# Minibinder variants against a Rop-like protein from Bacteroidia

Target, a Rop-like protein from Bacteroidia: MSTEDIATLEKEVNKLKFKAGQKASELHDLIEDRLLTDFEDIPAFAEAAYAACKQWSDKQKELKQIKGV

Starting minibinder, 94 residues: SPVEEADIREIRRLMREILSLLEGVSEEEKRELMRRAERALEARDYRGAAAVGFRAEKLAEEEGLLSSPELAEKLDRFLDIAIERAEEAEAAAQ

Folding the sequences together gives this model.
């Protein structure tokens, strides 16, 4: 595994972390601002946030294995 | 700053190129994505710009286009710039 490969994985992990934050923010706004009109969308928004976090978690594990952490 | 303005021009250029490569996505949806990106960049809302990039990436995935090196590279570049700018702006606000 080259230094460029590790840097590529670190960028991907950061992108997935950023994406997870955006999905969490979207869910937060739904609950805070639109709860009684849009509550039926909560399961879909929660699934989107979970999926983003799962992608991050899986990629983070891959990075840790390569770096021996 | 001149560097920030150059990044905004690059993000705008990349979005136009990405949308031109999104085969199978309606022209109406492409126009909406472009409007969202332009509004975000005008407001220096780099988180908003990144959100458009992630939406475009999801559409590319649904259409089976992520194997295209050209489209994948443009999406990566777009997101790199938008996310770096968002993180810089948020750090400066601390």
């Amino acid at each position: 595994m080259s230094t460029e490969d590790i840097a590529t994985l670190e960028k991907e992990v950061n992108k997935l972390k950023f994406k997870a934050g955006q999905k969490a923010s979207e869910l937060h706004d739904l609950i805070e601002d639109r709860l009684l009109t849009d509550f039926e969308d909560i399961p879909a928004f929660a699934e989107a946030a979970y999926a983003a976090c799962k992608q991050w978690s899986d990629k983070q594990k891959e990075l840790k294995q390569i770096k021996g952490v | 700053s001149p560097v920030e303005e150059a990044d905004i021009r690059e993000i705008r250029r990349l979005m136009r190129e990405i949308l031109s490569l999104l085969e199978g996505v309606s022209e109406e949806e492409k126009r909406e994505l472009m409007r969202r990106a332009e509004r975000a960049l005008e407001a220096r809302d780099y988180r908003g710009a990144a959100a458009v990039g992630f939406r475009a990436e999801k559409l590319a995935e649904e259409e089976g286009l992520l194997s295209s090196p050209e489209l994948a590279e443009k999406l990566d570049r777009f997101l790199d710039i938008a996310i770096e700018r968002a993180e810089e702006a948020e750090a400066a606000a601390q």

The site is a helical surface of the target, where the aromatic ring of F18 lies among N14, Q22 and the lysines K11, K15, K19 and K23. Binder helices 3 and 4 face it. In the starting design, binder residues R47, A50, F54, I83, A86 and E87 surround target F18, while D76 and D80 form salt bridges with target K15 and K11, respectively.

All structures and binding effects described here are computed, not measured. Each round is compared with the reference, the best design up to that point.

## The surroundings of target F18

Round 1 combines A51T in helix 3 with A86R in helix 4, and predicted affinity decreases sharply. In the starting design, which remains the reference, A51 grazes target Q22 and A86 lies against target F18. The variant cannot be placed reliably on the target. Arginine may be too large for the space beside the ring, but its effect cannot be separated from that of the threonine.

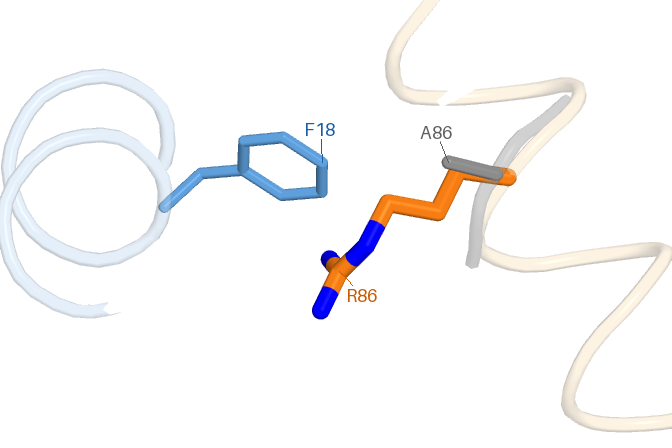
A86R is laid onto the starting pose, with the old side chain in gray, the new one in orange and target F18 in blue. Dashes in these pictures mark polar contacts in a single prediction; only those that persist from model to model count as bonds in the text.

Round 2 introduces I83V and E87M in helix 4, a pair strongly favored by the calculation. V83 keeps the contacts of isoleucine with target K15 and F18 and adds N14. M87 replaces a hydrogen bond to target N14 with packing and stays against F18, where a nonpolar chain plausibly suits the ring better than a carboxylate. Although binder A50 loses its contact with F18, both mutations enter the reference.

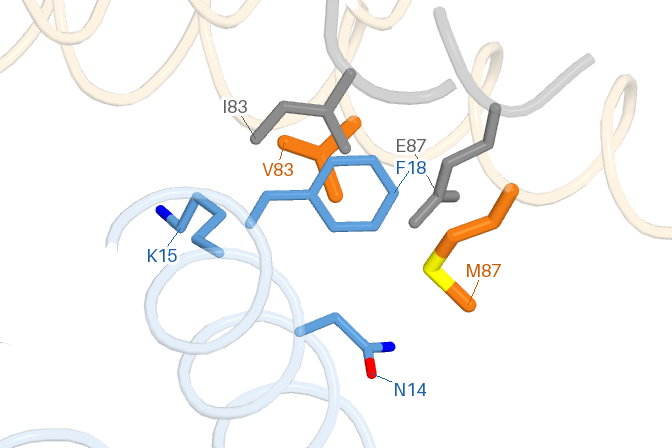
I83V and E87M are shown with target N14, K15 and F18.

In round 3, A50L in helix 3 and L79F in helix 4 are predicted to boost binding, and both are carried forward. L50 reaches target F18, which the alanine no longer touches steadily, and F79 lies along target K15 as leucine did. Binder E57 switches its salt bridge from target K19 to K15, replacing D76 there, and D80 pairs with target K11. The gain may reflect fuller nonpolar packing, the rearranged charges or both.

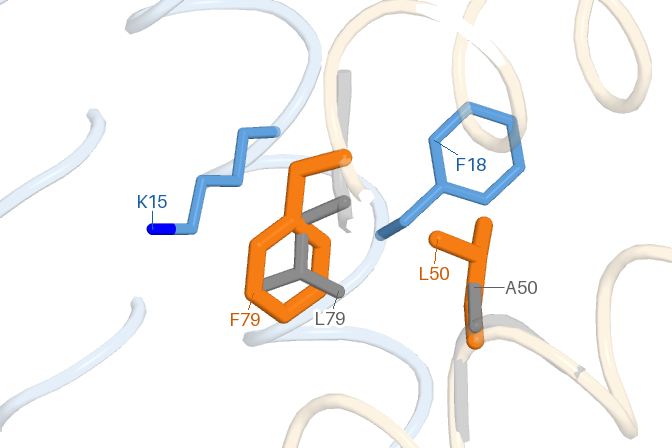
L79F and A50L are shown with target K15 and F18.

Round 4 tests L50I and M87I, which underperform in silico and are dropped. Both positions still touch target F18, and position 87 still meets N14, but binder V83 loses target K15. Isoleucine branches close to the backbone and may fit this surface less readily than leucine or methionine.

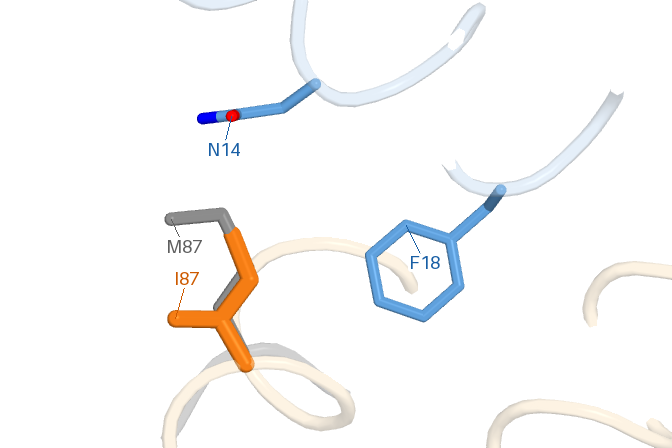
M87I appears beside target N14 and F18.

## Helix 3 and the surface around target Q22

With R47F and F54Q in round 5, predicted binding is greatly reduced. F54 in the reference spans target K15, F18 and K19, whereas Q54 hydrogen-bonds to target Q22 and E26 in a shifted pose. F47 lacks the contact that arginine makes with target F18. The new polar bonds apparently do not make up for the lost packing, and neither mutation is kept.

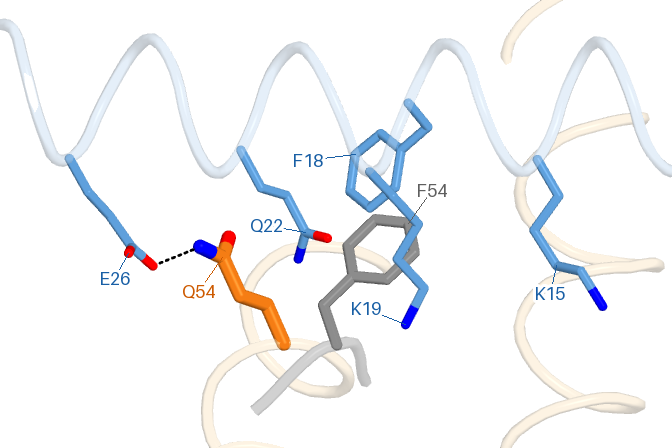
F54Q is shown with target K15, F18, K19, Q22 and E26.

Round 6 pairs A51L with F79L and is strongly disfavored by the calculation. In the reference, A51 rests against target Q22 and F79 against K15, but the variant yields no dependable binding geometry. Since earlier designs accommodate L79, crowding at position 51 is the likelier cause, although it is not tested alone.

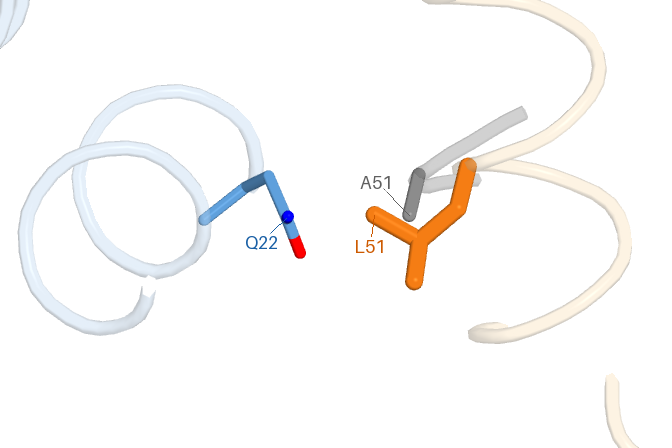
A51L appears with target Q22.

In round 7, F54Y and E57A are predicted to diminish binding substantially. Y54 hydrogen-bonds to the backbone of target K19 and contacts K19 and Q22, giving up the packing of phenylalanine on K15 and F18. A57 cannot retain the salt bridge to target K15. The hydroxyl may draw the ring out of position, and the missing charge may add to the cost. The reference stands.

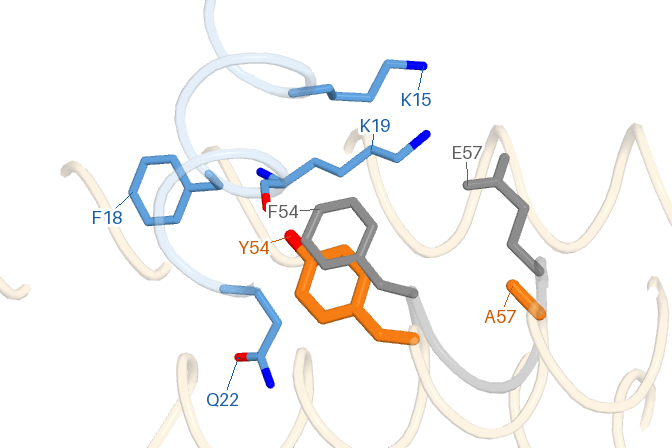
F54Y and E57A are shown with target K15, F18, K19 and Q22.

Round 8 makes A51S and D80E, leaving predicted binding essentially unchanged. S51 only brushes target Q22, where alanine packs, while E80 preserves the salt bridge to target K11. That lysine seems to accept either acidic side chain. Neither mutation is adopted.

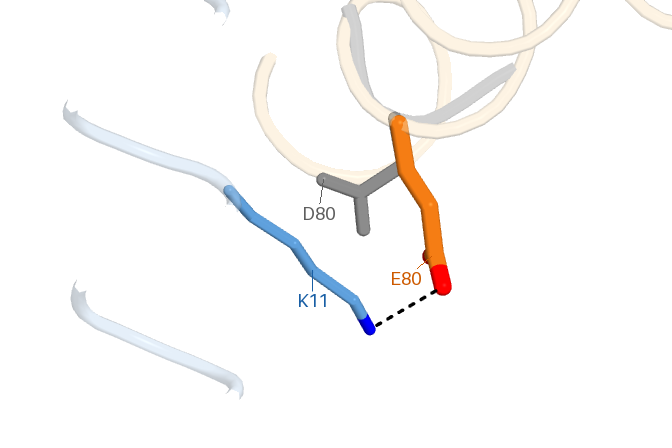
D80E appears beside target K11.

## The flanks of the target F18 ring

For R47I with A86Y in round 9, predicted affinity decreases steeply. Both positions still contact target F18, but the binder shifts, so that F54 and E57 lose target K15 and A51 loses Q22. A bulky residue at position 86 may force the helices to sit differently, which would also fit round 1.

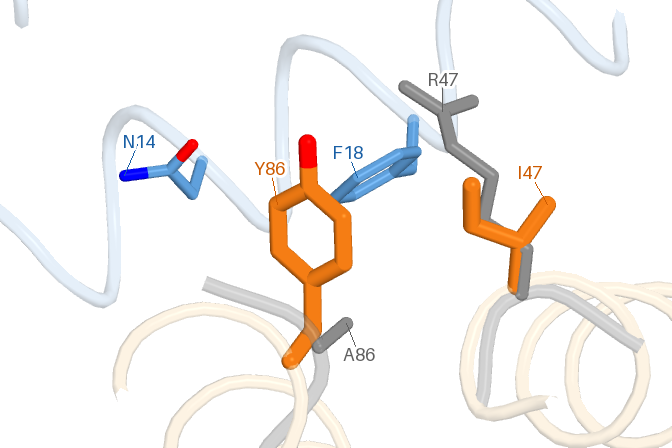
A86Y and R47I are shown with target N14 and F18, with the old binder laid onto the new pose.

Round 10, with F54D and A86M, underperforms by a wide margin in silico, so the round 3 design remains the reference. D54 trades broad aromatic packing for a salt bridge to target K19 and sits near the like charge of target E26. M86 retains the contact with target F18, but binder R47 loses its own. As in rounds 5 and 7, a polar interaction appears to be a poor substitute for the packing of F54.

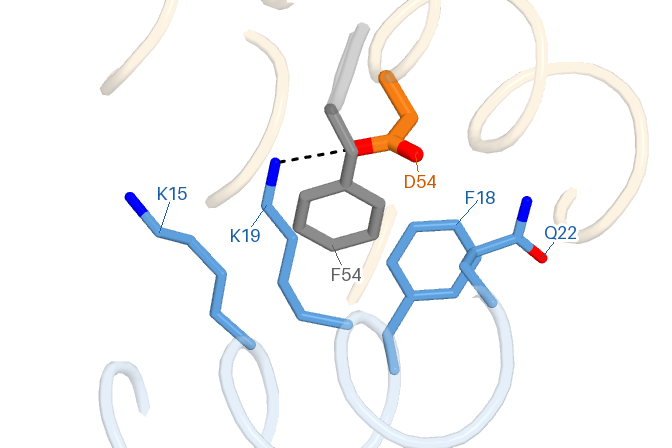
F54D is shown with target K15, F18, K19 and Q22.

## The target lysines and neighboring packing

Round 11 introduces K58E in helix 3 and E88A in helix 4, and predicted affinity increases. K58 has no stable partner on the target, whereas E58 forms a salt bridge with target K23. Position 88 makes no lasting target contact before or after. The charge reversal is the more plausible contributor on this lysine-rich surface, though the mutations are only tested together. Both join the reference.

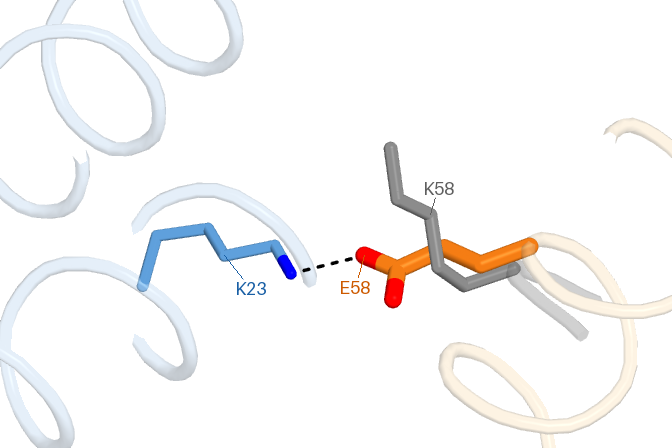
K58E appears beside target K23.

In round 12, F79Y and M87L perform about as well as the reference in silico and are not retained. Y79 lies against target K15 and L87 against N14 and F18, like the residues they replace. Binder E90 gains a salt bridge to target K17 with no evident net benefit.

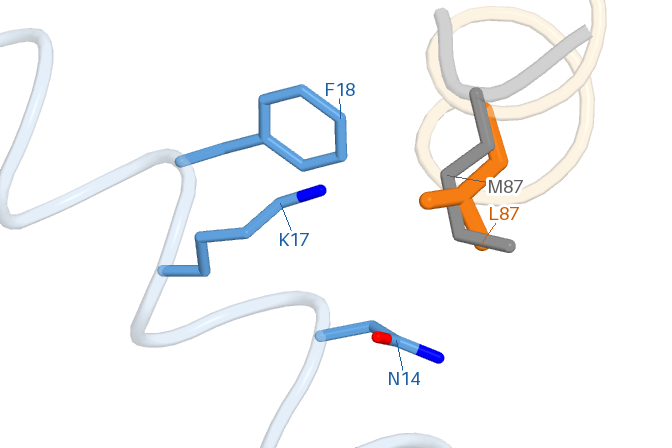
M87L is shown with target N14, K17 and F18.

Round 13 combines R47F and F79D, which the calculation strongly disfavors. The contacts do not explain this: F47 keeps target F18 and adds G21 and Q22, while D79 stays against target K15 and adds a salt bridge to it. Possible costs include removing water from the aspartate and its weak tendency to form helices. Both mutations are set aside.

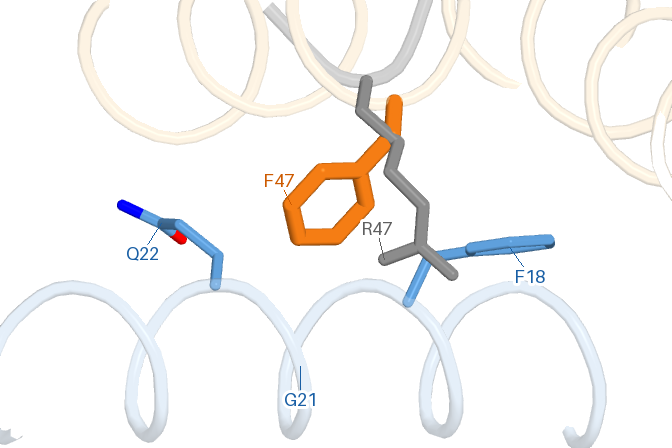
R47F is shown with target F18, G21 and Q22.

With A86V and A93S in round 14, both in helix 4, predicted binding is reduced. V86 touches target F18 as alanine does, and position 93 has no steady target contact in either form. However, binder E90 loses target F18 and E58 loses K23. Even modest extra bulk at position 86 may disturb the fit, and the reference keeps both alanines.

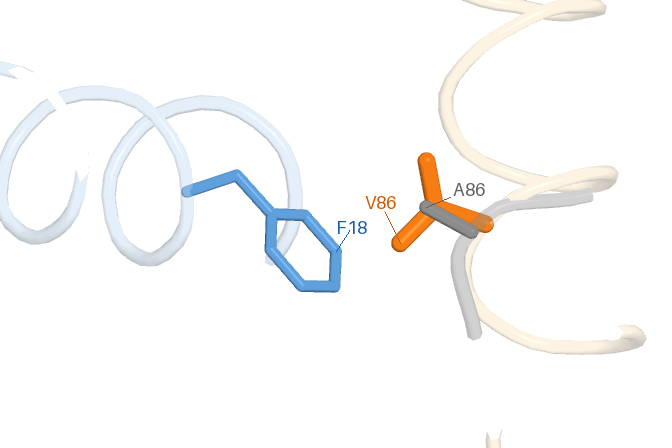
A86V appears beside target F18.

Round 15 tests E57W and D80Y, which are predicted to diminish binding greatly and are discarded. The salt bridges from E57 to target K15 and from D80 to target K11 give way to aromatic packing on the same lysines. Rings can lie along a lysine chain but cannot balance its charge, which probably accounts for the loss.

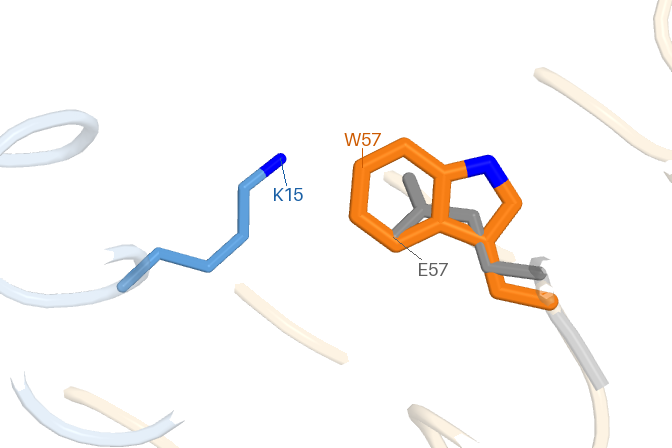
E57W appears beside target K15.

In round 16, F79W and E90S in helix 4 are disfavored by the calculation, leaving the reference in place. W79 keeps the contact with target K15, but S90 scarcely reaches target F18, against which glutamate packs. Binder F54 also loses target Q22. Either the larger ring or the thinner coverage of F18 could be responsible.

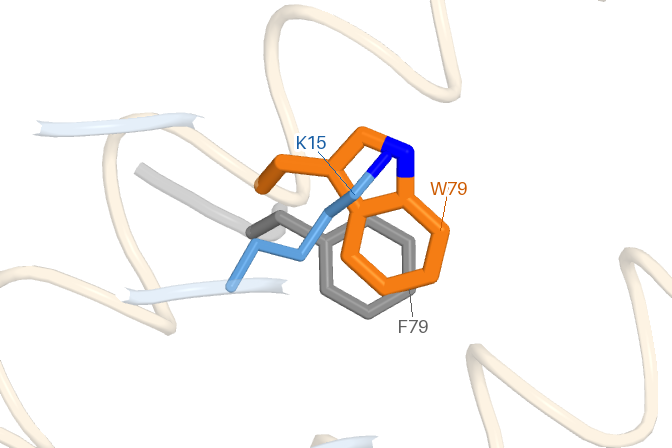
F79W appears beside target K15.

## The interface as a whole

The best design is the round 11 variant, carrying A50L, K58E, L79F, I83V, M87 in place of E87, and E88A. Its predicted binding is greatly improved over the start, and its interface is modelled with confidence.

Final sequence: SPVEEADIREIRRLMREILSLLEGVSEEEKRELMRRAERALEARDYRGALAVGFRAEELAEEEGLLSSPELAEKLDRFFDIAVERAMAAEAAAQ

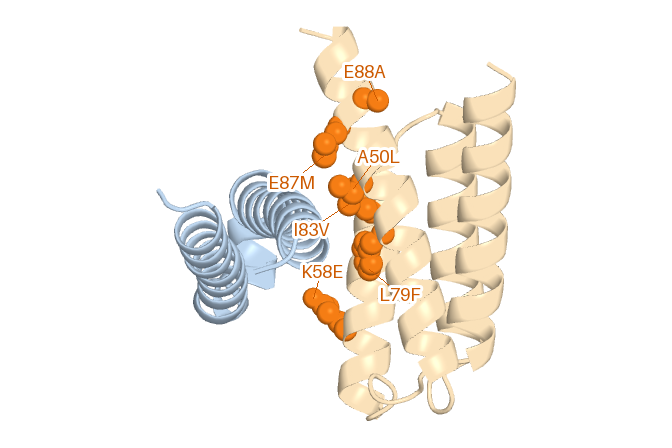
The final complex has the target in pale blue and the binder in pale orange, with side chains that differ from the start as orange spheres.

The predictions favor a close, largely nonpolar enclosure of target F18, formed by binder L50, F54, V83, A86 and M87 together with R47 and E90. Phenylalanine is preferred at position 54, where it spans target K15, F18, K19 and Q22. An aromatic ring at position 79 covers target K15, and tyrosine there is tolerated together with leucine at 87. Around this core, the calculation favors acidic residues facing the target lysines: E57 for K15, E58 for K23, and aspartate or glutamate at 80 for K11.

Because the mutations come in pairs, preferences at single positions remain inferences. With that limit, the predictions argue against bulky or branched residues at binder positions 51 and 86, polar replacements for F54, isoleucine at both 50 and 87, and exchanging the acids at 57 and 80 for aromatic rings.